A methionine stood out at this site on the target, the copper chaperone PCu(A)C from Pseudomonadota. It lay on a methionine-rich strand, and a loop and two strands of a 90-residue minibinder converged on it. All structures and binding outcomes here were computed, not measured.

Target sequence: MLRTLTLLITGLAMALLAGCQPPAQLLVEKAELQLSPVAESPSVLYFTIRGGPSDTVLRSISSPNILRLEMHETVEENGMSMMKPITAVAVPSRGKVEFERGGKHVMVWGVDAAARKAGKATFLFSFSNGEKIEVDAALKALKPHDGMAH

Starting binder: MKYRVFVNWFPDDEDESISVEDVKKVLKELFEKQGLSLDDFELIESSDDGFIIEEVEKPPKDISEHAKVYNSETGKEITVDIFVWPEKID

That residue was target Met83, contacted by binder Asp62, Ser64, Phe83 and Trp85. Elsewhere, the binder's first strand lay along the target loop from Leu35 to Pro42, while binder Asp12, His66 and Asp81 gathered around target Arg101. Each step made one edit to the parent sequence, meaning the best design so far.

With K33I, predicted engagement of the target persisted about unchanged. Binder Lys33, in the first helix, rested against target Met80, and isoleucine did the same. Binder Leu30 and Ile63 also came against Met80, without evident benefit. Either side chain could presumably offer that methionine enough hydrocarbon surface, and the edit was dropped.

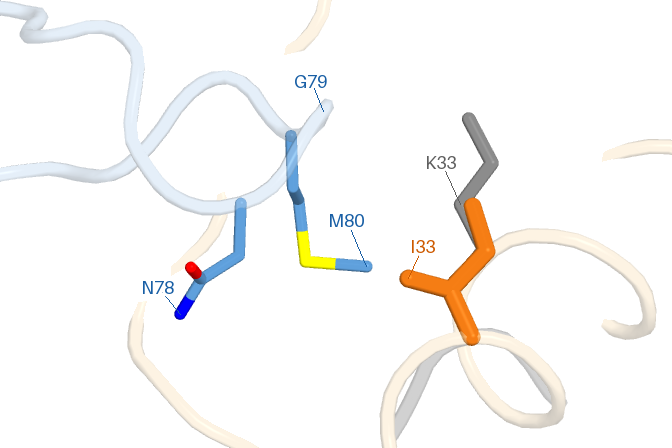
K33I is shown near target Asn78, Gly79 and Met80, with the old side chain gray, the new one orange and target residues blue. These views use one predicted model apiece and draw its polar contacts as dashes; the discussion ignores those that don't recur across predictions.

The affinity prediction for R4P showed no real departure from the parent sequence. Proline in the first strand removed the salt bridge from binder Arg4 to target Glu40, while hydrogen bonds appeared elsewhere, to target Arg101 and Gly102. The bridge was perhaps worth little, or its loss was offset. Arg4 stayed.

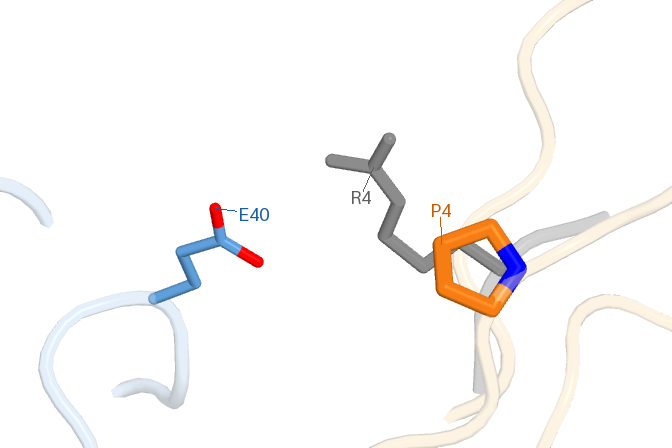
R4P is shown beside target Glu40.

E87K was predicted to be roughly neutral for binding. Binder Glu87, in the fifth strand, had paired with target Arg68, whereas lysine found no lasting partner. Tolerance of a full charge reversal suggested that this pair contributed little. The parent sequence was retained.

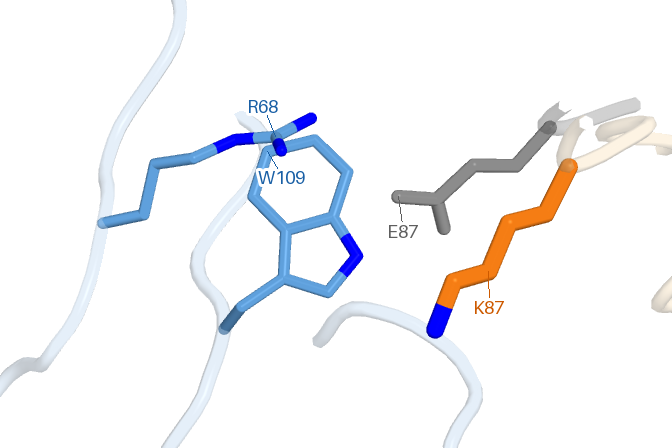
E87K is shown with target Arg68 and Trp109.

If D62N were made, binding would be expected to improve. This binder loop residue leaned on target Met83 in both forms, but with asparagine the two backbones also shared a hydrogen bond. Binder Glu65 gained a bond to the backbone of target Ser81, and binder Asp15 a salt bridge with target Lys143. Removing the charge may have let the loop settle against the target strand. D62N was carried forward.

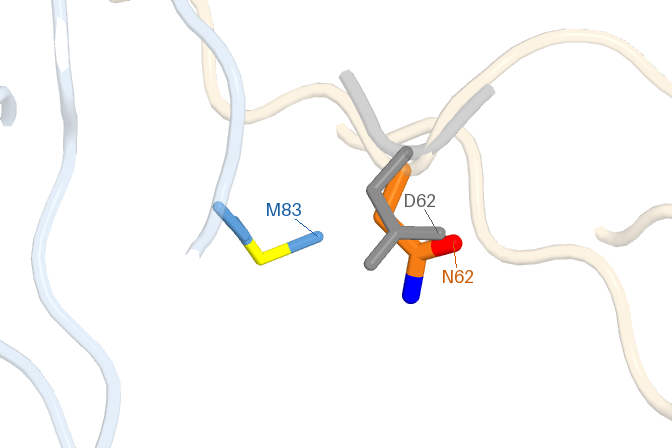
D62N is shown beside target Met83.

D12E made predicted binding weaker. Binder Asp12 had formed a salt bridge from its loop to target Arg101, but glutamate only grazed that residue. Since the charge was the same, the extra methylene probably fitted the local geometry poorly. The edit was discarded.

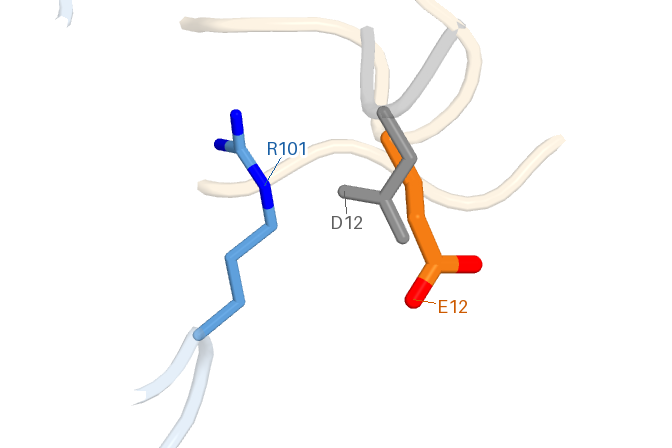
D12E is shown beside target Arg101.

With E14D, the modelled complex seemed about as tightly bound. Binder Glu14, in the same loop, merely brushed target Lys140, Ala141 and Lys143, and aspartate made similarly faint contact with target Gln34, Lys140 and Lys143. Length apparently mattered little at this fringe, and Glu14 remained.

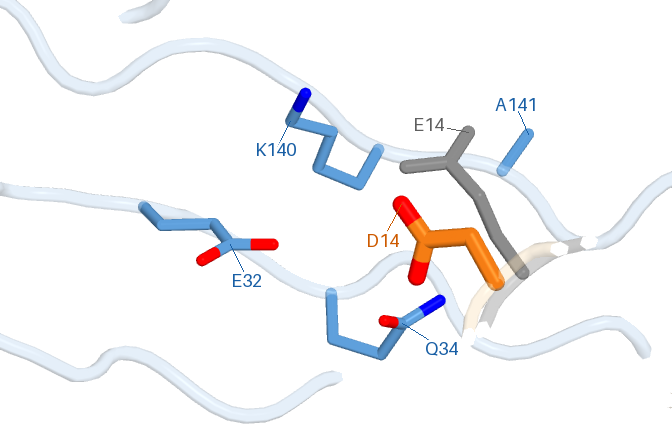
E14D is shown with target Glu32, Gln34, Lys140 and Ala141.

Predicted engagement by the H66S variant waned sharply. Binder His66, in the fourth strand, had lain against target Arg101 and Gly102, while serine held no stable contact. The backbone bond between binder Asn62 and target Met83 also disappeared, as did the bridge to target Lys143. The flat ring likely supplied packing that serine was too short to replace, and His66 was kept.

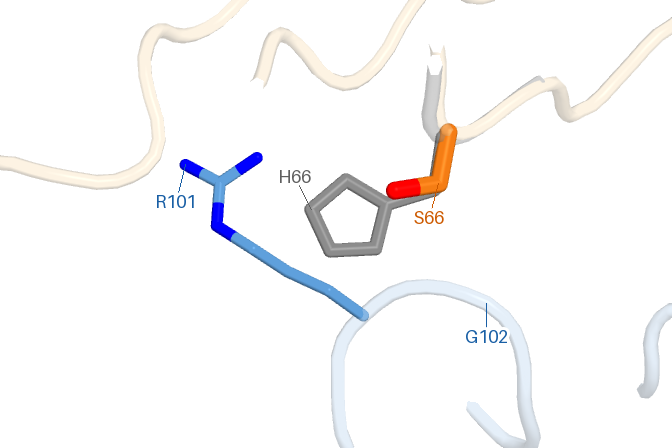
H66S is shown with target Arg101 and Gly102.

Computed affinity for E65I declined from that of the parent sequence. Binder Glu65, in the fourth strand, had hydrogen-bonded to target Ser81, including its backbone. Isoleucine still touched Ser81, but its side chain could not make such bonds, and binder Asn62 lost its backbone link to target Met83. A polar residue seemed to help hold the strands together, so Glu65 stayed.

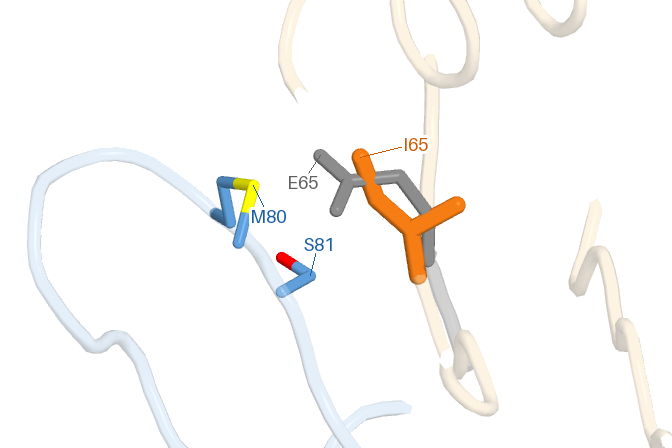
E65I is shown with target Met80 and Ser81.

S64A was predicted to be beneficial for binding. At this fourth-strand position, both serine and alanine paired backbones with target Ser81 and sat against target Met83. The only new contact was a hydrogen bond from binder Asp48 to the backbone of target His145, so local contacts did not explain the gain. A methyl group may simply have suited the methionine better than a hydroxyl did. S64A joined D62N in the parent sequence.

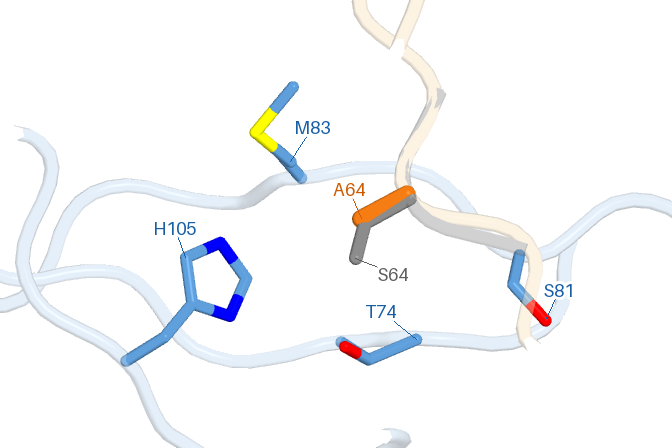
S64A is shown with target Thr74, Ser81, Met83 and His105.

If S47Y were made, binding would be expected to suffer. Binder Ser47, in the second strand, had nestled against target Pro37, whereas tyrosine met target Val38 instead. The ring may have been too bulky for the close approach to the proline, and contacts gained elsewhere did not compensate. The edit was left out.

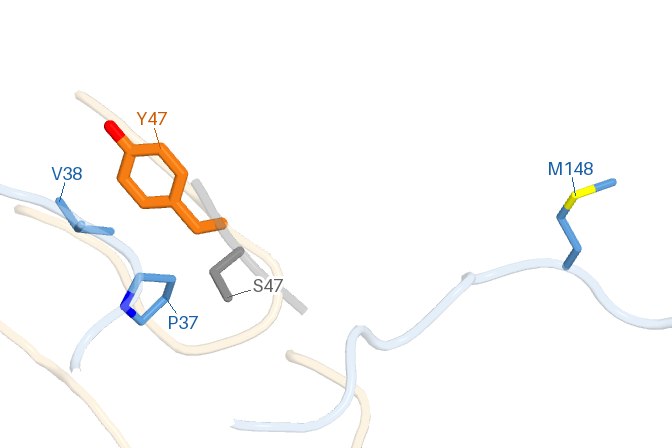
S47Y is shown with target Pro37, Val38 and Met148.

D81T made predicted binding stronger. Binder Asp81, in the fifth strand, had a hydrogen bond to target Tyr46 and a salt bridge with target Arg101. Threonine scarcely reached either, and binder Asp12 lost its own bridge to Arg101, so the contacts did not account for the result. Threonine's preference for strands, or a lower cost of shedding water, might have contributed. D81T entered the parent sequence.

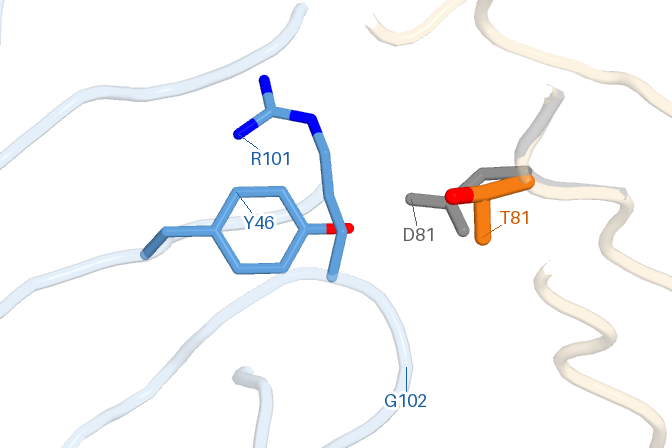
D81T is shown with target Tyr46, Arg101 and Gly102.

With F6K, the modelled complex seemed more loosely bound. Binder Phe6, in the first strand, had covered target Glu40 and Ser41. Lysine kept those contacts and added a salt bridge to Glu40 and a hydrogen bond to its backbone, but binder Arg4 lost its bridge there. Trading one ion pair for another probably did not repay the loss of the ring. Phe6 was retained.

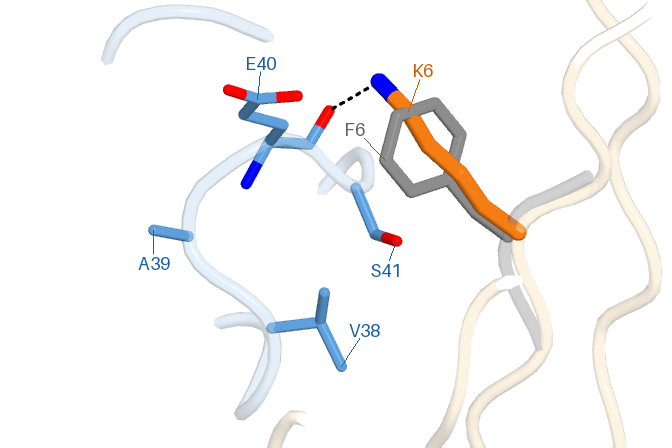
F6K is shown with target Val38, Ala39, Glu40 and Ser41.

Engagement of the target by the I63F variant was predicted to wane. Binder Ile63, in the fourth strand, had only skimmed target Met80 through Met83. Phenylalanine pressed against Met80 and Met82, but the backbone bond from binder Asn62 to target Met83 was lost. The added bulk plausibly disturbed the strand pairing, and the edit was dropped.

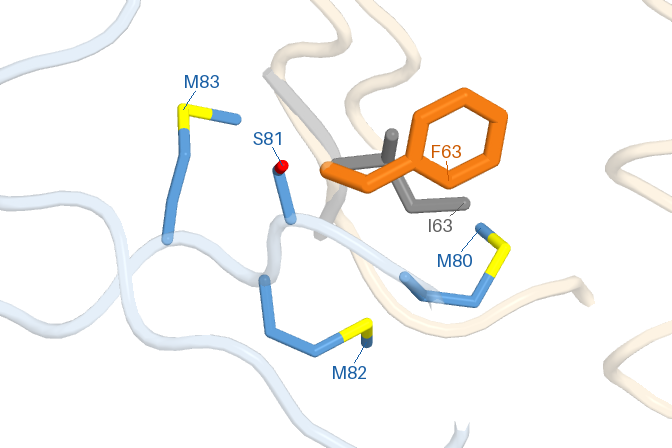
I63F is shown with target Met80, Ser81, Met82 and Met83.

The affinity prediction for I18L was a decline from the parent sequence. Either side chain in this binder loop hardly met target His145. However, binder Asn8, Phe10 and Ser47 all lost their packing against target Pro37, while polar contacts formed elsewhere. Altered branching may have shifted the loop and its neighbours indirectly. Ile18 stayed.

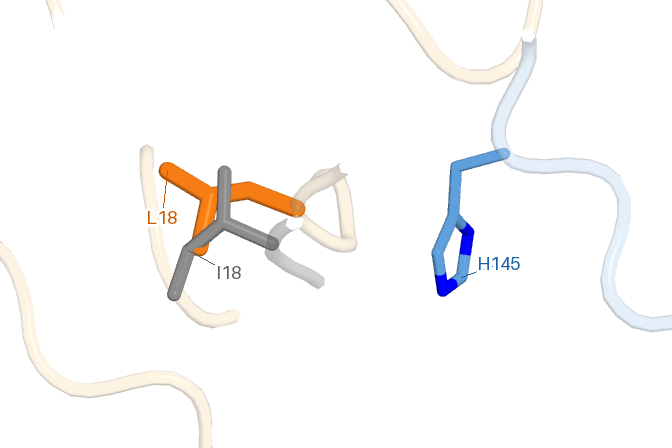
I18L is shown beside target His145.

A64R was predicted to be severely detrimental to binding. Binder Ala64 had fitted against target Met83 while bonding to the backbone of target Ser81. The arginine variant could not be placed reliably on the target, so its contacts were unknown. A long, charged side chain probably had no room where serine and alanine had fitted. Ala64 was kept.

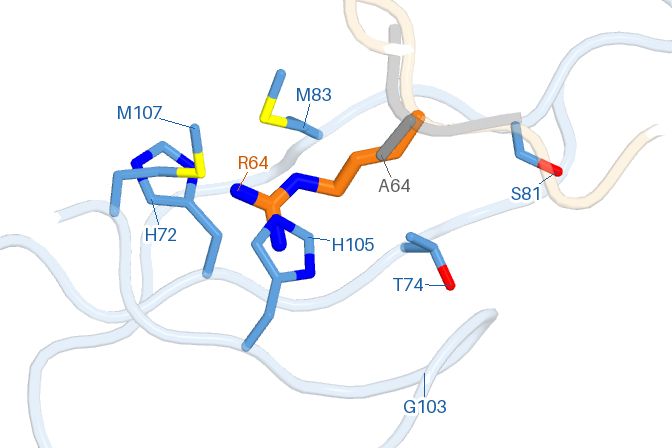
A64R is laid onto the earlier design's pose, among target His72, Thr74, Ser81, Met83, Gly103, His105 and Met107.

If R4M were made, binding would be expected to remain largely untouched. Methionine gave up the first strand's salt bridge to target Glu40 and found no stable contact, while binder Glu87 paired with target Arg68. As with proline here, the Arg4 bridge appeared dispensable. The parent sequence stood.

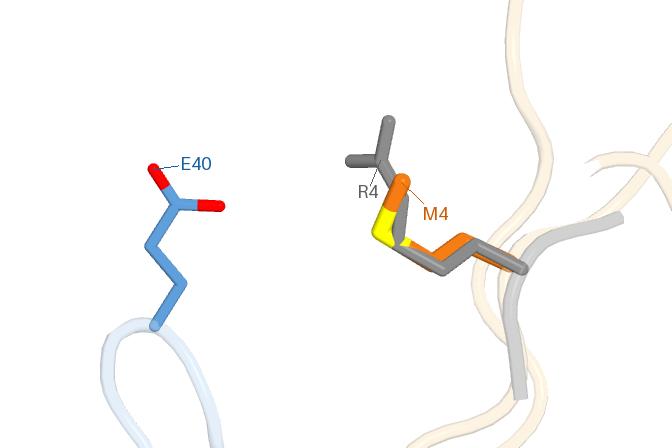
R4M is shown beside target Glu40.

The best design overall was D62N/S64A/D81T, predicted to bind far better than the start, with a confidently modelled interface.

Final binder: MKYRVFVNWFPDDEDESISVEDVKKVLKELFEKQGLSLDDFELIESSDDGFIIEEVEKPPKNIAEHAKVYNSETGKEITVTIFVWPEKID

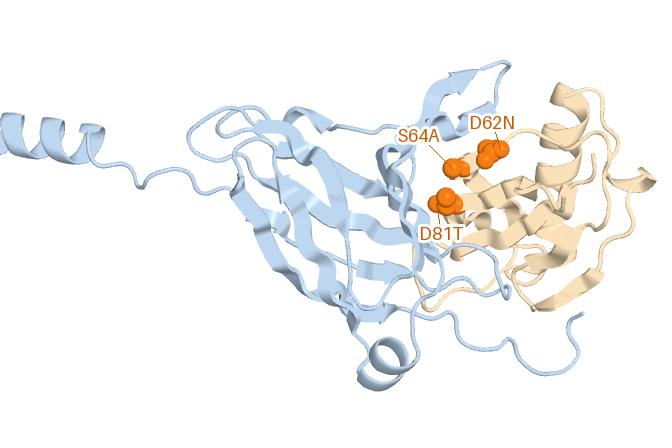
The final complex is shown with the target pale blue, the binder pale orange and the D62N/S64A/D81T side chains as orange spheres.

The predictions favored a binder that paired its backbone closely with target Ser81 and Met83. On the binder, that meant neutral Asn62, isoleucine rather than a ring at 63, small Ala64 and hydrogen-bonding Glu65, followed by the ring of His66 against target Arg101 and Gly102. Near Arg101, they preferred threonine to aspartate at binder position 81, and aspartate to glutamate at 12. Along the target loop containing Pro37, they favored aromatic Phe6 and compact Ser47 on the binder, with Ile18 perhaps helping indirectly. Binder Phe10 also covered that loop, and binder Phe83 and Trp85 packed against target Met83 and Met107, although no step tested those three aromatics.

The changes most strongly disfavored were arginine at binder position 64 and serine in place of His66. The salt bridges to target Glu40 and Arg68 seemed to matter little, and extra contacts alone did not ensure better predicted binding.